The starting design was a nanobody modelled against large ribosomal subunit protein uL23 from Polaromonas sp., with all three CDRs and part of the framework touching the target. Nothing here was measured: the structures and outcomes are all computed predictions.

Target: MSAVNSKTKFDEGRLMQVLVAPIVSEKATMIADKTNAVTFKVLQDATKFEIKAAVQLMFKVDVQSVAVLNIKGKTKRFGKSVGRRDNIRKAYVTLKPGQELNLGGESA

Starting nanobody: QVQLQESGGGLVQPGGSLRLSCAASGSTFGFAMMGWYRQPPGKQREWVATITYQGFPNYADSVKGRFAISRDNAKNTVYLQMNDLKPEDTAVYYCNARSSEGESWGQGTQVTVSS

The predicted pose of the binder on its target:
């Protein structure tokens, strides 16, 4: 299951693209305070292993775990009106104790 | 949105040096990660270097030891010092910035290494 990585290969160029952007929100801040986890928007096809490797490579931190969530940009149906939003894949990246990230969100 | 403006490209002889600069502007953008990519003639765009807001650099194997990326967070500017340039470094170099609002690219600056 998640412990098997015998054939995993990570191209550094790929890993530099996997983390699309950090997510800064009130909910993400609460998660970081409670669990030492940072939240990222990631590629739709990014695996937990790629995300972990990317964060460790880019930020030089140790990652304890990665959880992913797919948020469908599903349409809202109201009569005949149909709107569509982009799908979003989020990653909650829990850092090992003593690790920290500065994501550069100080300006609005 | 964020606007990225590259500078410093040009023509240089093999073994020479160039320094690229990329200034980022935009009132709604924090810069968690900035970097350089390049597109050699007739090839796909490829990663060159990335630097996090904390200042941790990462380099493609083809440029390690020759290129150095740095950033000035007060000016939202990233630099790429390119030393010992080789003909295969010839490409359009693009600046990239990533924040909670997404990813932004500059228009590119041409670097040509030729004798």

Numbering is sequential along each chain, not by an antibody scheme. The binder's Met33 and Thr52 rested on the target's helical Met58 and Phe59, beside CDR2 residues Phe56 and Asn58. Framework Trp47 covered target Glu12, Gly13 and Met16, while Arg98 of CDR3 hydrogen-bonded to the target backbone at Met16 and Leu19. Each variant was made from the best design so far, the parent.

Phe29→Asp and Gly30→Val in CDR1, with Ser99→Lys in CDR3, left predicted binding about level. Valine leaned more firmly on target Gly104, but neither new charge found a steady partner. The mutations were dropped.

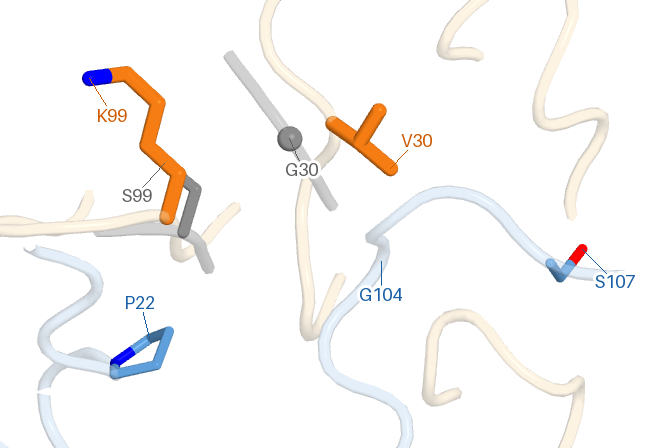
Gly30→Val and Ser99→Lys near target Pro22 and Gly104, with old side chains gray, new ones orange and target residues blue. Each close-up shows one of several predicted models, with close polar atoms joined by dashes; only those that persist from model to model count as bonds in the text.

Tyr53→Leu and Pro57→Arg in CDR2, with Arg98→His, gave a large predicted loss. No reliable pose emerged. Tyr53 had lain against target Asn102 and Gly104, and shortening both it and Arg98 may have weakened separate footholds.

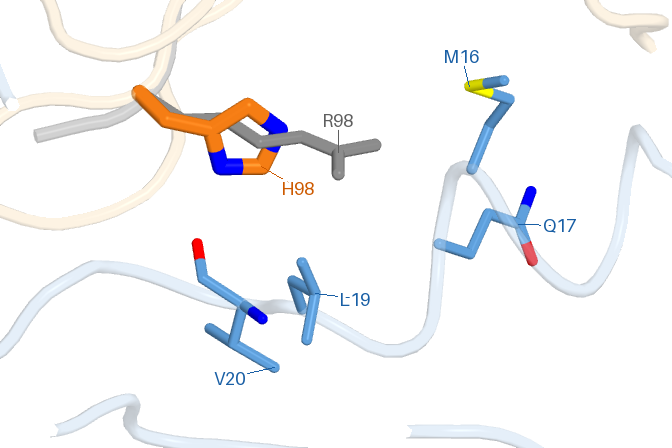
Arg98→His, overlaid on the parent's pose, near target Met16 and Leu19.

Thr28→Leu in CDR1 and Pro57→Trp came out behind in the prediction. The variant could not be placed with confidence. Thr28 had made no steady contact and Pro57 only grazed target Lys60, so the old contacts did not explain the loss.

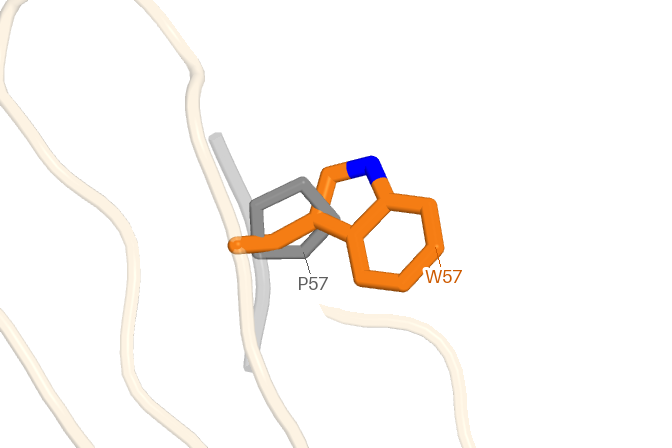
Pro57→Trp, overlaid on the parent's pose, with no target residue close enough to draw.

Gln54→Ile in CDR2 and Arg98→Phe were predicted to diminish binding. The pose was uncertain. Gln54 had touched target Asn102, and a phenyl ring cannot donate arginine's hydrogen bonds, so either change could have contributed.

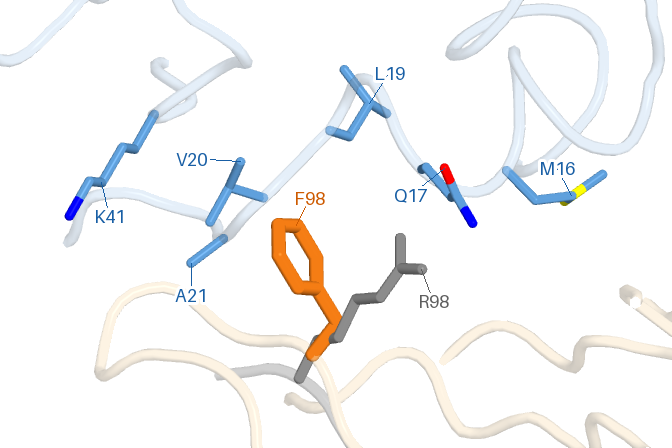
Arg98→Phe, overlaid on the parent's pose, near target Met16, Leu19 and Val20.

Phe56→Asn and Asn58→Phe produced a large predicted gain. Asn58 had hydrogen-bonded to target Lys60 and the backbone of Leu57 and Met58. Phe58 gave up those bonds and lay against target Met16, Leu57 and Met58, a nonpolar patch suited to a ring. Phe56 had touched target Phe59 and Lys60; Asn56 stayed against Lys60 and hydrogen-bonded to the Met58 backbone.

Elsewhere, binder Gly30 gained a backbone hydrogen bond with target Gly104, and binder Asp61 no longer sat near the like charge of target Glu12. The swap probably matched each side chain better to its surroundings, though neither mutation was tested alone. This variant became the parent.

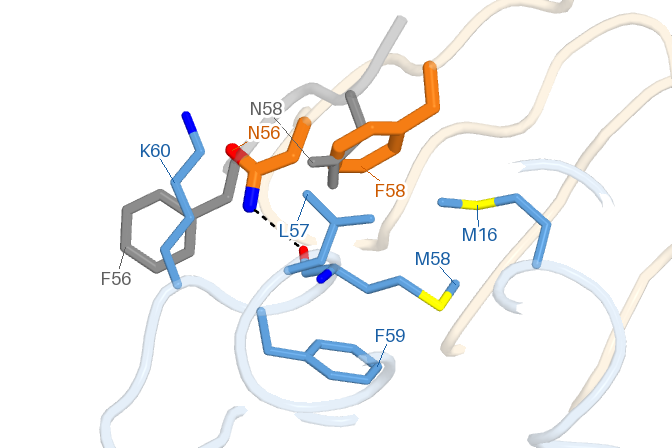
Phe56→Asn and Asn58→Phe beside target Met16, Leu57, Met58 and Lys60.

With Thr52→Arg and Arg98→Ser, the nanobody was predicted to bind far worse than its new parent. It found no dependable pose. A long, charged arginine probably fitted poorly against target Met58 and Phe59, while serine lacked Arg98's reach.

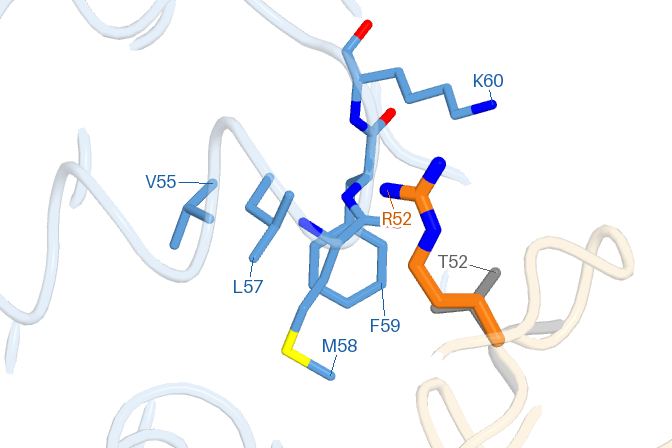
Thr52→Arg, overlaid on the parent's pose, near target Met58 and Phe59.

Phe29→Glu, Thr50→Leu in CDR2 and Arg98→Trp fell far behind in the prediction. In the parent, Phe29 touched target Val24 and Gly105, and Thr50 touched Met16. The new contacts were unresolved, but a charge beside Val24 or a bulky ring in place of Arg98 could have been costly.

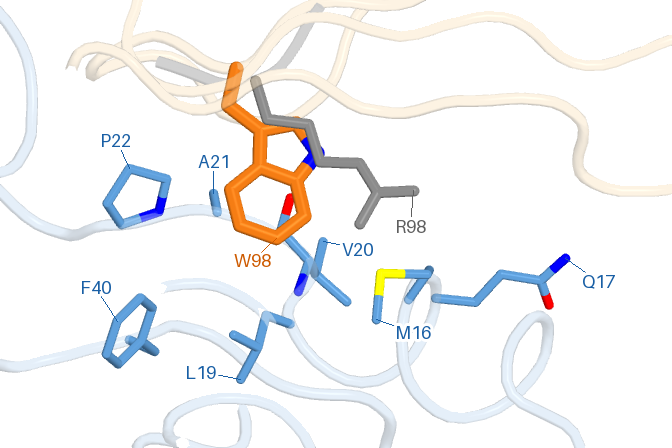
Arg98→Trp near target Met16, Leu19 and Val20.

A predicted loss followed Met33→Leu, Tyr53→Leu and Ser100→His, one in each CDR. Met33 had reached target Leu19, Met58 and Phe59, whereas leucine kept only Met58. Leu53 lost tyrosine's hold on target Asn102 and merely brushed Gly104, and His100 only skimmed target Val24, where serine had rested. The Gly30 backbone bond also disappeared, suggesting a generally looser fit.

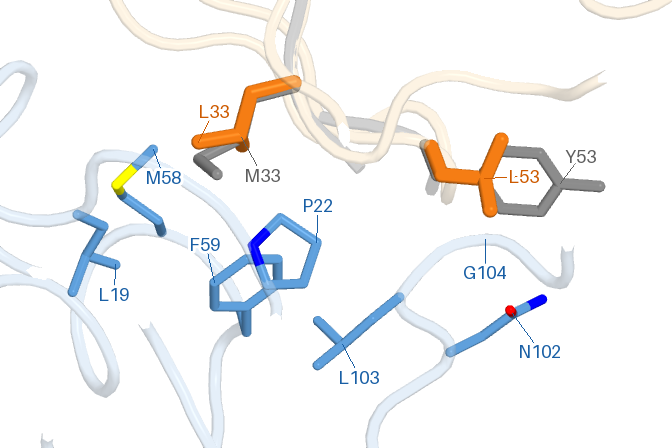
Met33→Leu and Tyr53→Leu near target Met58, Phe59, Asn102 and Gly104.

Phe29→Pro with Arg98→Gln was predicted to diminish binding sharply. No trustworthy pose was found. Glutamine can donate hydrogen bonds but is shorter than arginine and uncharged, and proline removed the ring beside target Val24; either might have mattered.

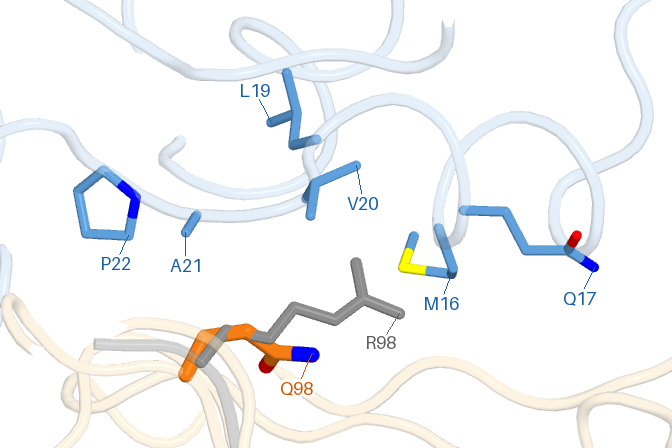
Arg98→Gln near target Met16, Gln17 and Leu19.

Gly30→Pro and Phe31→Pro made little difference to the prediction. The backbone bond to target Gly104 was lost, as was Phe31's faint contact with that loop. New contacts from binder Gln54 to target Asn102 and from Arg98 to target Val20 may have compensated. The parent stayed.

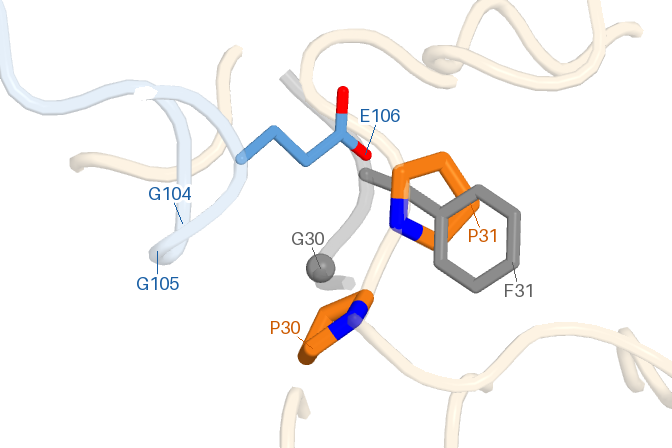
Gly30→Pro and Phe31→Pro beside target Gly104, Gly105 and Glu106.

Gly30→His, Asn56→Met and Phe58→Leu brought a large predicted loss. His30 bonded to the backbone of target Gly105 instead of Gly104. Met56 still touched target Lys60 but lost the hydrogen bond to Met58, and Leu58 met the same patch as phenylalanine with a smaller side chain. Binder Gln54 also lost a bond to the target's Asn102 backbone, and Asp61 again approached target Glu12. A poorer CDR2 fit was a plausible cause.

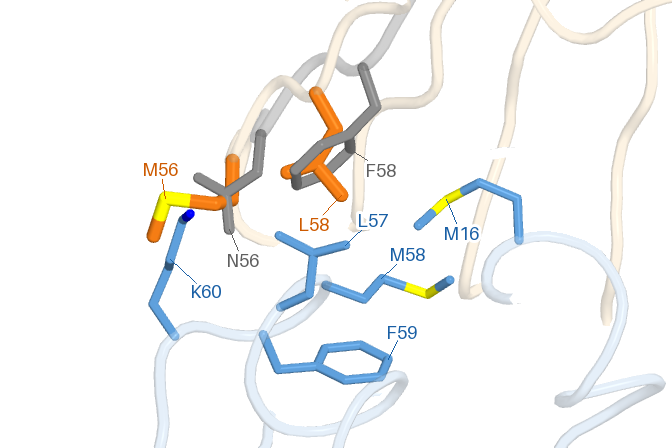
Asn56→Met and Phe58→Leu near target Met16, Leu57, Met58 and Lys60.

Phe29→Tyr, Met33→Ile and Gly55→Arg were predicted to boost binding. Tyr29 kept the contacts with target Val24 and Gly105. Ile33 held target Met58 and Phe59 but let go of Leu19, and CDR2 position 55 had no steady contact before or after. Arg98 additionally settled against target Val20. These modest shifts did not clearly explain the gain. All three mutations passed into the new parent.

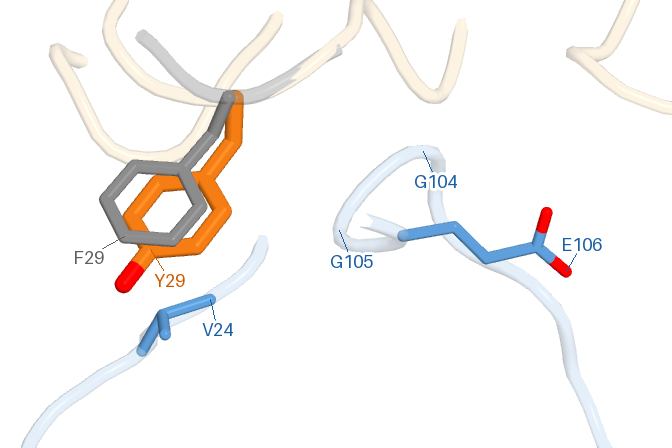
Phe29→Tyr near target Val24 and Gly105.

Thr28→Ser, Gly30→Pro and Ala32→Val, all in CDR1, came out about even with that parent in the prediction. Val32 added target Phe59 to alanine's contacts with Pro22 and Leu103. Pro30 rested on target Gly104 and Gly105 without the backbone bond, and Ser28 stayed off the interface. Tyr29 lost target Gly105 and Tyr53 lost Asn102, so the changes may have cancelled.

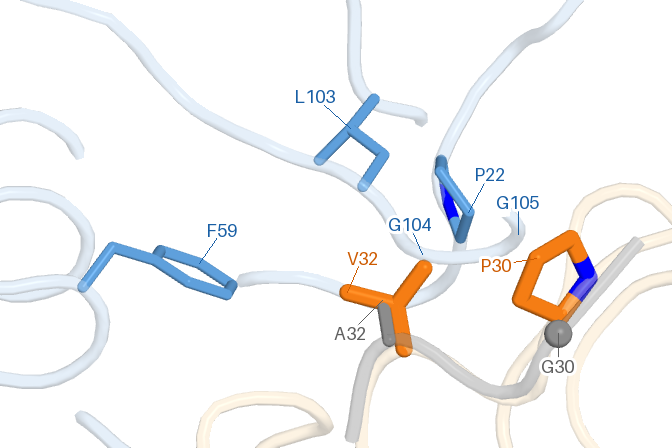
Gly30→Pro and Ala32→Val near target Pro22, Phe59, Leu103 and Gly105.

Gly30→Pro and Ala32→Val without the change at 28 also left predicted binding essentially unchanged. The trade was similar, though Tyr29 lost target Val24 too. Threonine versus serine at 28 apparently mattered little, and neither variant was kept.

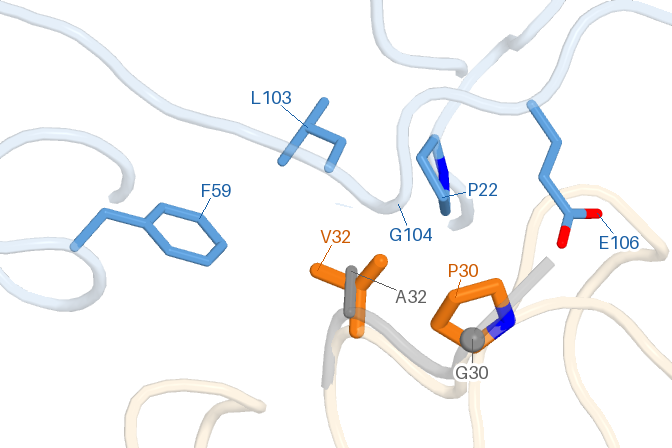
Gly30→Pro and Ala32→Val near target Pro22, Phe59 and Gly104.

The variant with Thr50→Trp and, in CDR3, Gly102→Glu was predicted to bind far worse. Its placement was unreliable. Tryptophan may have crowded the space where threonine met target Met16, though glutamate also added bulk and charge where glycine had grazed target Ala21.

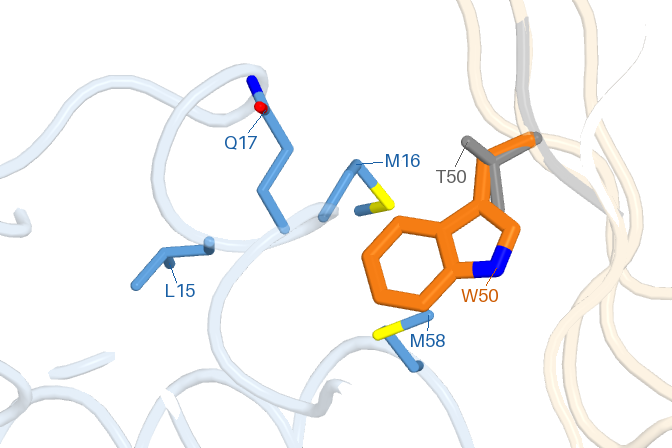
Thr50→Trp, overlaid on the parent's pose, near target Met16 and Met58.

Arg98→His and Glu103→Asp in CDR3 gave a predicted loss. His98 hydrogen-bonded to the target backbone at Leu19 and Val20 but no longer at Met16, while binder residue 103 only brushed Val20 in either form. Losing arginine's reach seemed the likelier cause, and a new backbone bond from Tyr29 to target Gly105 apparently did not make up for it.

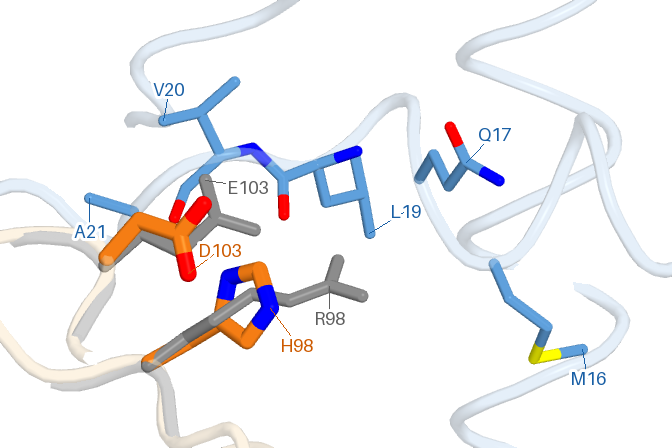
Arg98→His and Glu103→Asp near target Met16, Leu19 and Val20.

The best design therefore carried Phe29→Tyr, Met33→Ile, Gly55→Arg, Phe56→Asn and Asn58→Phe. It was predicted to bind far better than the start, with moderate confidence in the modelled interface.

Final nanobody: QVQLQESGGGLVQPGGSLRLSCAASGSTYGFAIMGWYRQPPGKQREWVATITYQRNPFYADSVKGRFAISRDNAKNTVYLQMNDLKPEDTAVYYCNARSSEGESWGQGTQVTVSS

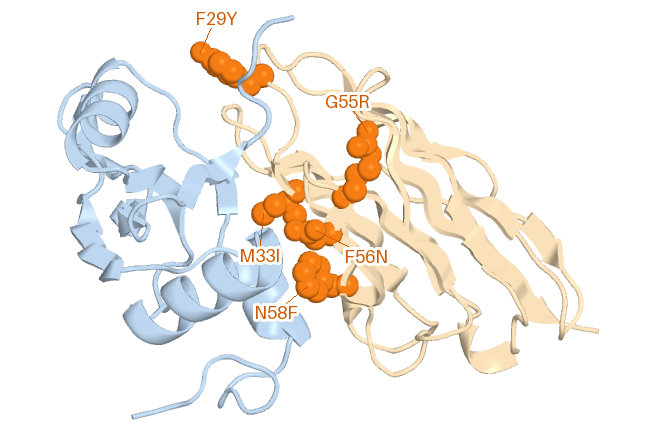
The final complex, with the target pale blue, the binder pale orange and side chains that differ from the start as orange spheres.

Against this target, the predictions favored nonpolar cover for its helical Met16, Leu57, Met58 and Phe59, bordered by hydrogen bonds to its backbone. On the binder, that meant an aromatic Phe58 paired with a short, polar Asn56, alongside Trp47 and an isoleucine or methionine at 33. They also favored the long hydrogen-bond donor Arg98: every variant replacing it fell behind, although each carried other mutations too. Rings at 29 and 53 covered the target's loops in the best design, while positions 30 to 32 tolerated some change without predicted benefit. The changes to avoid, all judged from combined mutations, were replacing Arg98, putting bulky side chains at 50 or 52, shortening Tyr53 to leucine, and making the 56 and 58 pair aliphatic.